User: The target is a bacterial glutaredoxin, and the binder is an antibody Fv.

Target: MIELYLSEHCPYCVKVRNAMEEMQIPYVLRPVIVRSETPIALELKGRGGKAQVPYLVDPDRNVEMYESDDIIDYVRKHSDALLSE

Starting Fv: VH: EVQLQESGPSLVKPSQTLSLTCSVTGDTARYMIWSWIRKFPGNKLEYMGYIKRSGETGYHPSLKSRISITRDTSKNQHYLQLSSVTTEDTATYYCANRTGVYWGEGTLVTVSA VL: DIVLTQSPATLSVTPGDSVSLSCRASQSILTLLHWYQQKSHESPRLLIKYASTRLSGIPSRFSGSGSGTDFTLSINSVETEDFGMYFCQQAYGAIWTFGGGTKLEIK

Folding the sequences together gives this model.
Amino acid sequence: MIELYLSEHCPYCVKVRNAMEEMQIPYVLRPVIVRSETPIALELKGRGGKAQVPYLVDPDRNVEMYESDDIIDYVRKHSDALLSE
Amino acid sequence: EVQLQESGPSLVKPSQTLSLTCSVTGDTARYMIWSWIRKFPGNKLEYMGYIKRSGETGYHPSLKSRISITRDTSKNQHYLQLSSVTTEDTATYYCANRTGVYWGEGTLVTVSA
Amino acid sequence: DIVLTQSPATLSVTPGDSVSLSCRASQSILTLLHWYQQKSHESPRLLIKYASTRLSGIPSRFSGSGSGTDFTLSINSVETEDFGMYFCQQAYGAIWTFGGGTKLEIK
């Protein structure tokens, strides 16, 4: 199951959440408080270099990425595989 | 499957700029964050820096004045430039993705007069 | 700034032995620690991510444990293909650092 690092009010995160709802693809939410030193924010900084949202982790395909448009494009391209999990 | 290949000169003179290319293939490669890592004689590994798809970079503080990582999305390539090299920059240079799952084969660069 | 100290520097064993490799961080890095294997003339191979999560395709004889500052890679019943270098790497900061490595060699 994919994981999404998101912040509730971030407009780019809202775009990603709306696309996931449209595609009906389940995901694990990892809630980020940007500019914080919470464990989730620290993990994200280590993953991508910066505690920046939105961020995708697909552990089954060893893929991680920033950028809302890239995330949506990736998930749409792999939607059949993600739904069959 | 993602594949990476480093290329560039194997010998560079002191004070010159070391320039390497990482060529990448694979369906998901274009989304990834790309890193350069080097391995010195004596098996010491040093993370040099990364570049995101947006073009944003992060560099090791000790290299910040000499390093440049850039990319060309149309060619699926990213590049390392290290200026003002000395013999202490002799190492095997790797490109890798940020998750640490995909690595190139590495290329030995010797800095020698 | 985060220094990773690996010990021992060299570990000589007979195939079939079980071993533990240590990595100690200069500050708490939570569980944000990875383990790599590197054999001669090969690129690093990621074995364990986030202290204890084994990557798909890595044999079950490899396991990781620890949190905070003290981390261990365990190999239960070493096989001949396991000889080589092992490195830990912190994933706490934007810029990784690596330990100095442990050489696993045949006795």

Where is the site?

Model: It spans the target's helical stretch from P39 to G48, the G49–K50 loop, the segment from R61 to E67, and a helix carrying D70, Y74 and H78. Numbering is sequential along each chain, rather than by an antibody scheme. All structures and outcomes here are computed predictions and may not reflect real binding.

User: What does heavy-chain T28W+K52N do? T28, in CDR-H1, rests on target V63, while K52 hydrogen-bonds to target Q52 and lies against Y66.

Model: Predicted affinity increases greatly, making this the working design. W28 spreads over target R61, V63, Y74 and H78, and heavy-chain Y31 shifts toward V63 and H78. N52 only grazes target Y66. The broad indole probably covers surface that threonine cannot reach, though the edits are not separated.

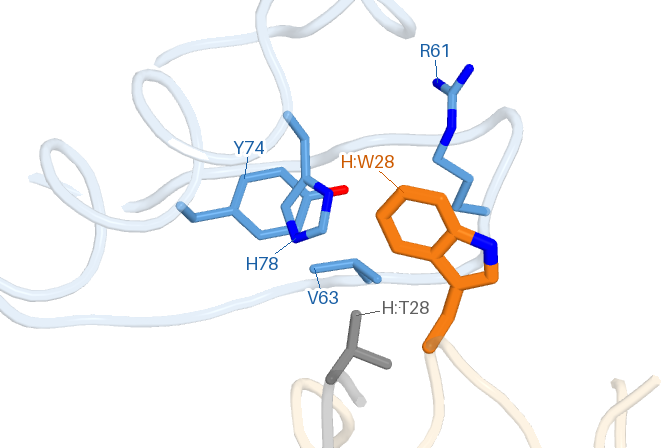
Heavy-chain T28W beside target R61, V63, Y74 and H78, with the old side chain gray, the new one orange and target residues blue. These views use one predicted model apiece and draw its polar contacts as dashes; the discussion ignores those that don't recur across predictions.

User: And heavy-chain W28T + light-chain Y92L? W28 covers that four-residue patch, and Y92, in CDR-L3, touches target L42.

Model: There is a large decrease in predicted affinity, so neither edit stays. L92 still meets L42, but T28 reaches only V63, and heavy-chain Y31 loses target V63 and H78. Losing the indole is the likelier cause.

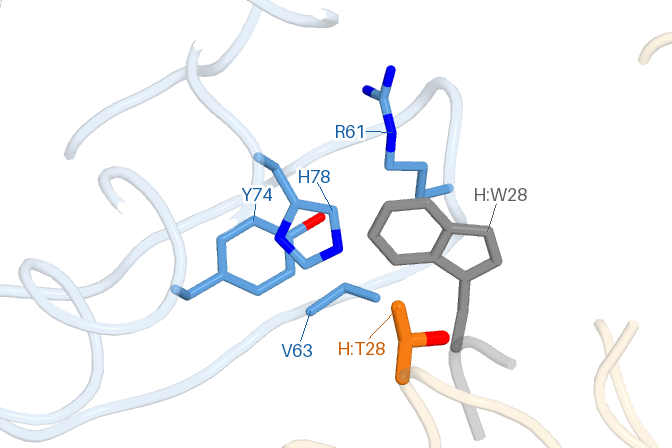
Heavy-chain W28T with target R61, V63, Y74 and H78.

User: What about heavy-chain W28T+T99N? Besides W28 on its patch, this involves T99 in CDR-H3, which brushes target N62 and E64.

Model: Predicted affinity again decreases sharply, and the working design stands. N99 makes the same faint contacts, while T28 and heavy-chain Y31 give up the same ones as before. Two large losses sharing W28T point to the tryptophan.

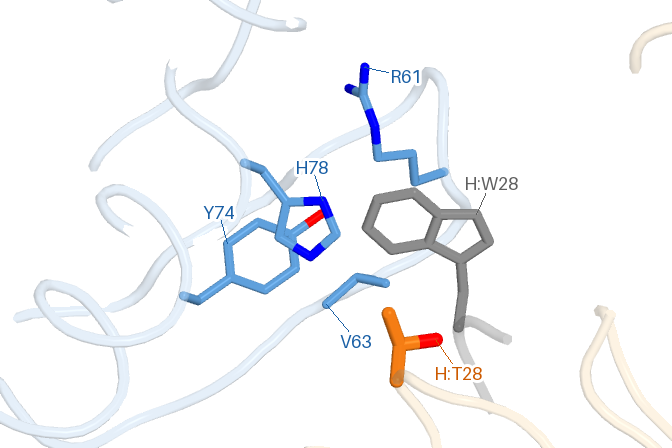
Heavy-chain W28T against target R61, V63, Y74 and H78.

User: How does heavy-chain T99N + light-chain W96F fare? T99 skims target N62 and E64, and W96 hydrogen-bonds to the backbone of target G46.

Model: Predicted affinity increases, and both edits join the working design. N99 now hydrogen-bonds to N62, F96 lies against G46, and heavy-chain Y31 gains a backbone-to-backbone hydrogen bond with target E64. The new polar pairings may outweigh the lost bond, but neither edit can take sole credit.

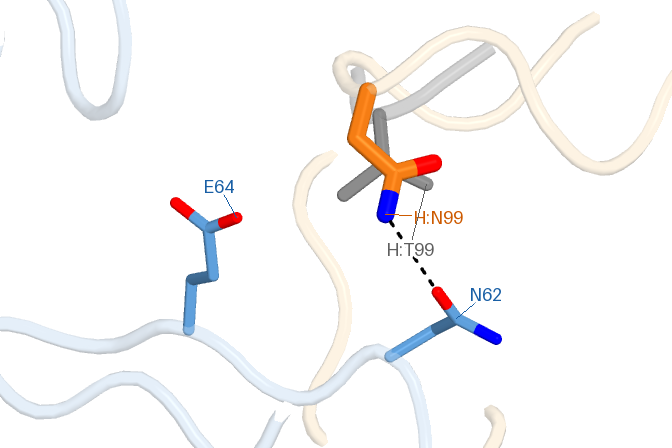
Heavy-chain T99N with target N62 and E64.

User: What happens with heavy-chain Y50Q + light-chain G93S? Y50, in CDR-H2, sits on target G49, and G93 grazes target K45 and G46.

Model: The pair decreases predicted affinity and is dropped. Q50 scarcely reaches G49, while S93 resembles the glycine in its contacts. Target glycines leave backbone exposed for a flat ring to cover, so losing that cover may be the cost.

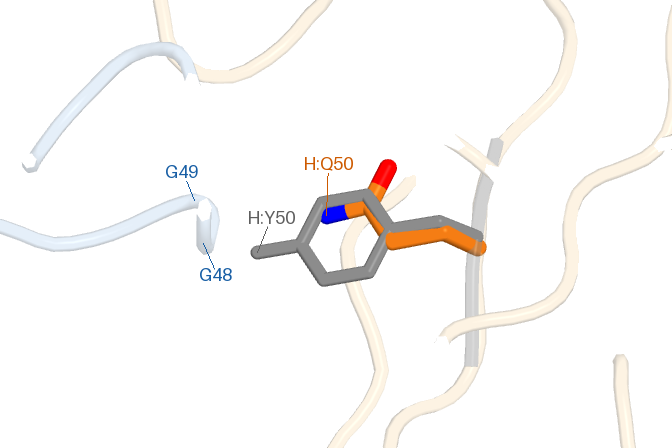
Heavy-chain Y50Q with target G48 and G49.

User: And heavy-chain W28G+N52T? W28 spans target R61, V63, Y74 and H78, while N52 just brushes target Y66.

Model: Predicted affinity decreases, so W28 and N52 stay. G28 only grazes target V63, T52 only grazes G48, and heavy-chain Y31 loses its hydrogen bonds to E64 and H78. Uncovering the patch probably hurts, perhaps softened by a new hydrogen bond from heavy-chain D27 to H78.

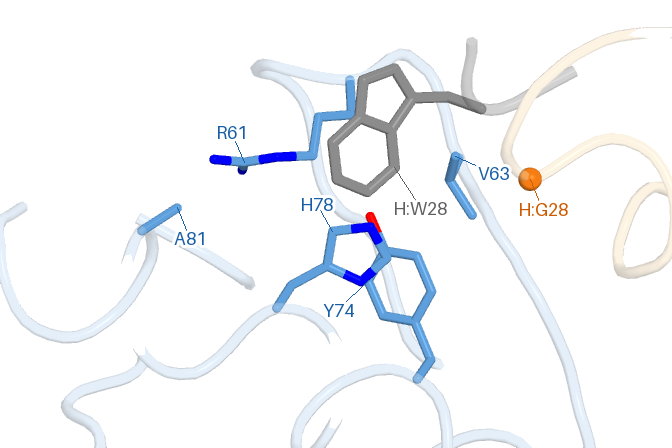
Heavy-chain W28G with target R61, V63, Y74, H78 and A81.

User: What about light-chain Y92L+G93S? Y92 leans on target L42, and G93 lightly touches target K45 and G46.

Model: Predicted affinity is about unchanged, and the working design stays. L92 keeps the L42 contact and S93 skims G46. A nonpolar side chain seems enough against leucine. This also casts suspicion on heavy-chain Y50Q in the earlier G93S design.

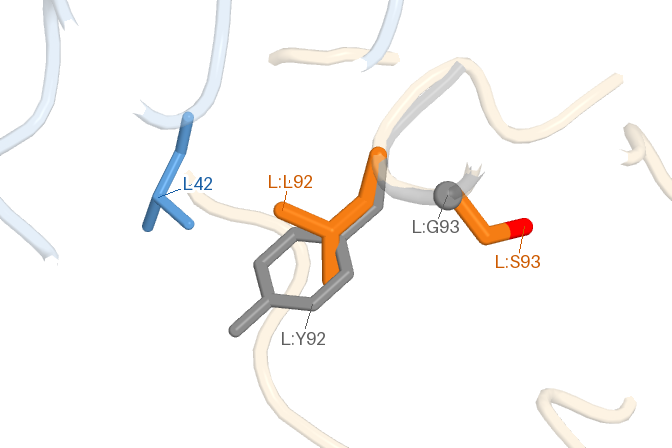
Light-chain Y92L+G93S with target L42.

User: What does heavy-chain W28G+R98N do? W28 covers its patch, while R98 lies along target R47 and hydrogen-bonds to the backbones of G46 and R47.

Model: Predicted affinity decreases greatly, and the edits are discarded. The variant has no reliable modelled placement, so its contacts cannot be read. Asparagine may be too short to replace arginine at those backbone groups, compounding the loss of tryptophan.

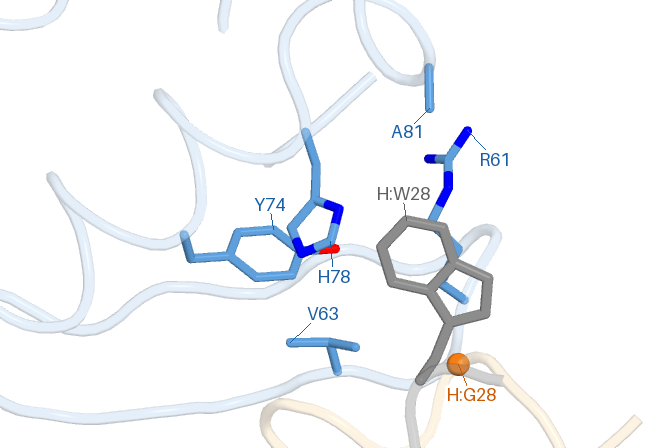
Heavy-chain W28G, laid onto the earlier design's pose, with target R61, V63, Y74, H78 and A81.

User: And heavy-chain R30M+Y31F? R30 grazes target H78. Y31 contacts target V63, M65, Y74 and H78, hydrogen-bonding to H78 and, backbone to backbone, E64.

Model: A decrease in predicted affinity leaves the working design as it is. M30 finds no lasting contact. F31 keeps the packing and backbone bond but lacks the hydroxyl to bond with H78. That may explain the loss, although R30M could contribute.

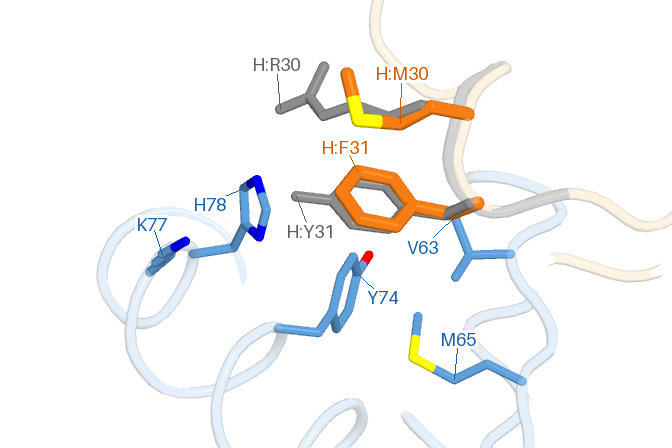
Heavy-chain R30M+Y31F with target V63, M65, Y74, K77 and H78.

User: How about heavy-chain M32E + light-chain Y92F? M32 rests against target N62, and Y92 against target L42.

Model: Predicted affinity decreases steeply, so neither is kept. F92 retains L42, but E32 only skims target N62, V63 and E64. Heavy-chain W28 slips from target R61 and V63 toward K77, and Y31 also loses V63. A negative charge near E64 plausibly displaces CDR-H1.

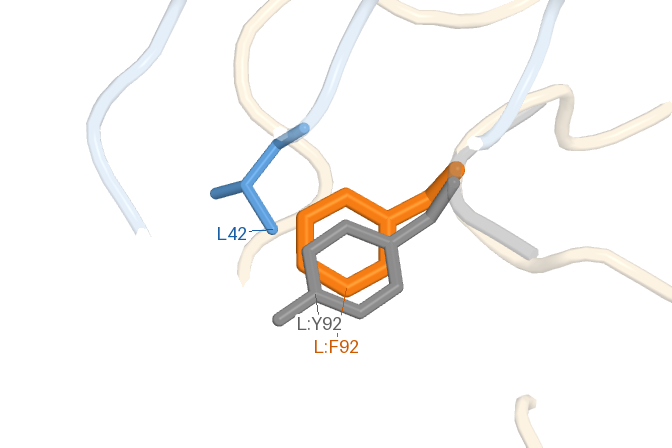
Light-chain Y92F with target L42.

User: What comes of heavy-chain R53V + light-chain Y92L? R53, in CDR-H2, currently touches target M65, and Y92 touches target L42.

Model: This pair increases predicted affinity and becomes the working design. V53 and L92 keep the same partners, so the contacts do not explain the gain. Compact, nonpolar valine may suit methionine better than charged arginine does, but R53V is not tested alone.

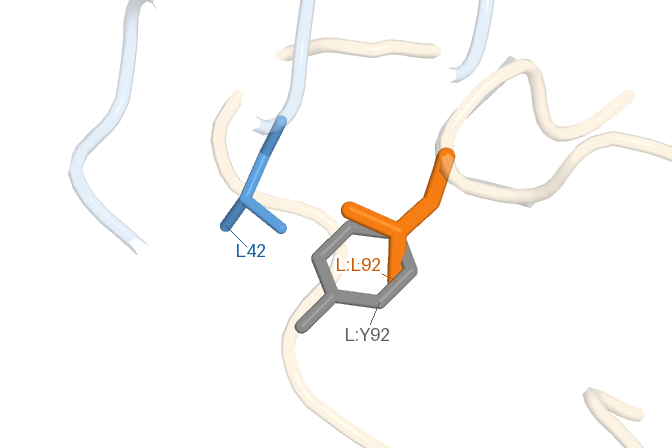
Light-chain Y92L with target L42.

User: And heavy-chain Y31R+Y50H? Y31 sits among target V63, M65, Y74 and H78, with its backbone bonded to E64. Y50 covers target G49.

Model: The decrease in predicted affinity is large, and both tyrosines stay. R31 keeps M65 and forms a salt bridge with target D70, but abandons its other partners. H50 hardly reaches G49, and heavy-chain W28, M32 and V53 each lose a contact. One salt bridge apparently cannot replace so much packing.

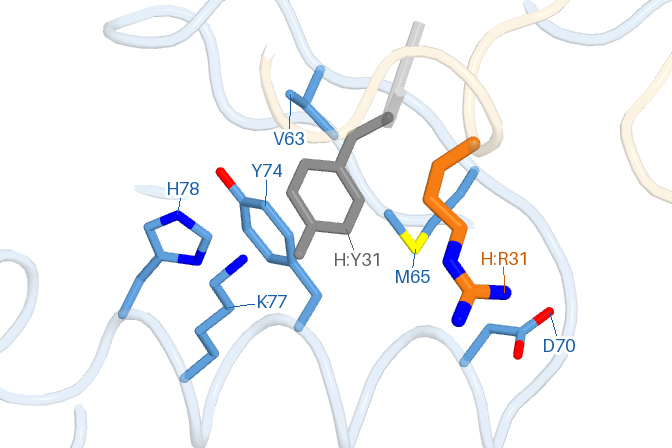
Heavy-chain Y31R with target V63, M65, D70, Y74, K77 and H78.

User: What about light-chain A91V+F96L? A91 brushes target G46, and F96 lies against it.

Model: Predicted affinity holds roughly level, and the edits are not adopted. Both new residues only graze G46, and light-chain Y50 loses its packing on target R47. This corner seems to tolerate modest nonpolar changes.

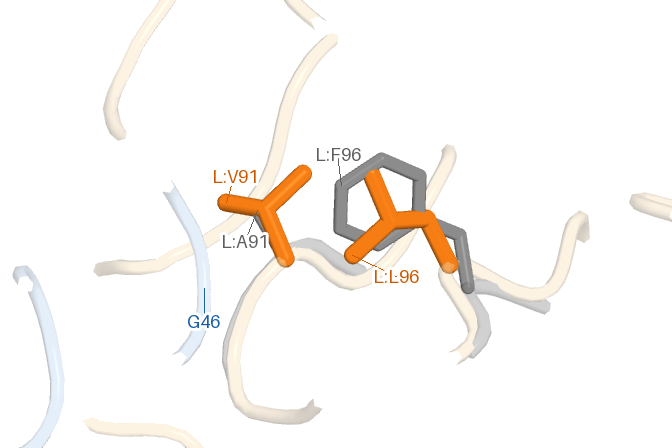
Light-chain A91V+F96L with target G46.

User: How does heavy-chain E56R+N97F fare? E56, in CDR-H2, forms a salt bridge with target K50 while sitting near E67. N97 skims target N62.

Model: Predicted affinity decreases greatly, so the working design is retained. R56 puts a positive charge beside K50, F97 has no stable contact, and heavy-chain Y102 loses its hydrogen bond to N62. Charge repulsion and a disturbed CDR-H3 could both contribute.

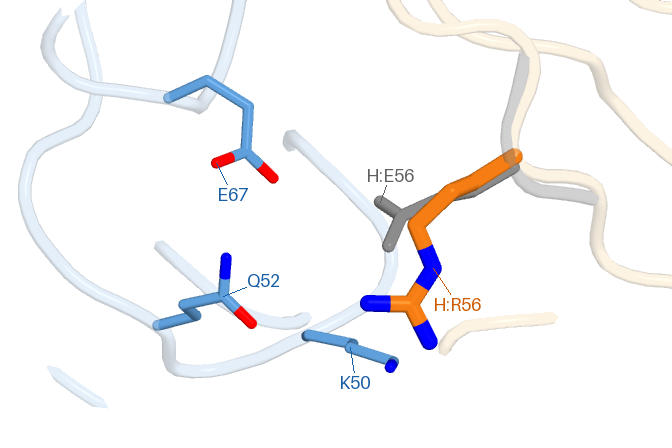
Heavy-chain E56R with target K50, Q52 and E67.

User: And heavy-chain Y50R+E56D? Y50 rests on target G49, and E56 pairs with target K50.

Model: There is essentially no change in predicted affinity, so the pair is not carried forward. D56 keeps the salt bridge and packs against K50. R50 only brushes target G48, G49 and K50, but heavy-chain I33 gains target Y55, and N52 hydrogen-bonds to the G48 backbone. These gains may offset the lost ring, which appears replaceable.

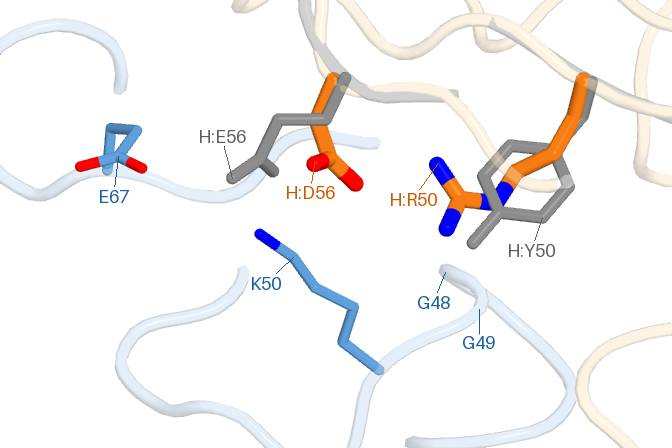
Heavy-chain Y50R+E56D with target G48, G49, K50 and E67.

User: Which design is best overall?

Model: The one carrying heavy-chain T28W+K52N+R53V+T99N and light-chain Y92L+W96F. Its predicted affinity increases greatly over the start, and its interface is modelled with confidence.

Final Fv: VH: EVQLQESGPSLVKPSQTLSLTCSVTGDWARYMIWSWIRKFPGNKLEYMGYINVSGETGYHPSLKSRISITRDTSKNQHYLQLSSVTTEDTATYYCANRNGVYWGEGTLVTVSA VL: DIVLTQSPATLSVTPGDSVSLSCRASQSILTLLHWYQQKSHESPRLLIKYASTRLSGIPSRFSGSGSGTDFTLSINSVETEDFGMYFCQQALGAIFTFGGGTKLEIK

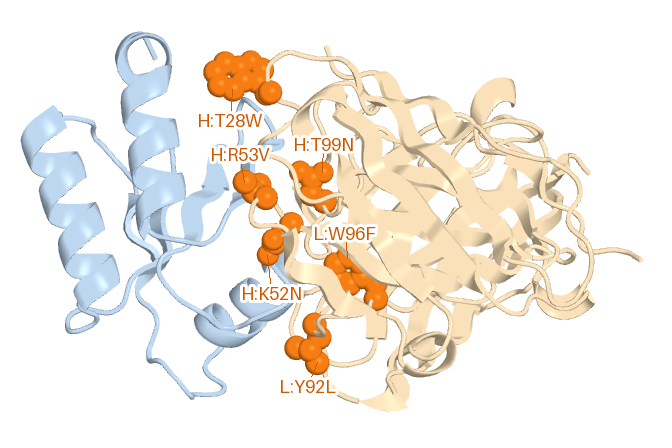
The whole final complex, with the target pale blue, the binder pale orange and side chains that differ from the start as orange spheres.

User: What does this target want from a binder?

Model: Above all, the predictions favor aromatic cover of the target surface formed by R61, V63, M65, Y74 and H78, using tryptophan at heavy-chain 28 and tyrosine at 31. Nearby, they favor heavy-chain M32 against target N62, N99 and Y102 hydrogen-bonding to it, and nonpolar V53 against M65.

Across the site, they favor an acid, glutamate or aspartate, at heavy-chain 56 facing target K50, and keeping heavy-chain R98 at the G46–R47 backbone. Heavy-chain Y50 suits target G49, though other contacts may substitute. Light-chain 92 and 96 are more forgiving, accepting aromatic or aliphatic side chains against target L42 and G46.

The predictions disfavor small residues at heavy-chain 28, replacing the tyrosine at 31, an acid at 32 and a positive charge at 56. Because every design pairs two edits, these preferences are inferences, and the evidence is firmest for heavy-chain W28.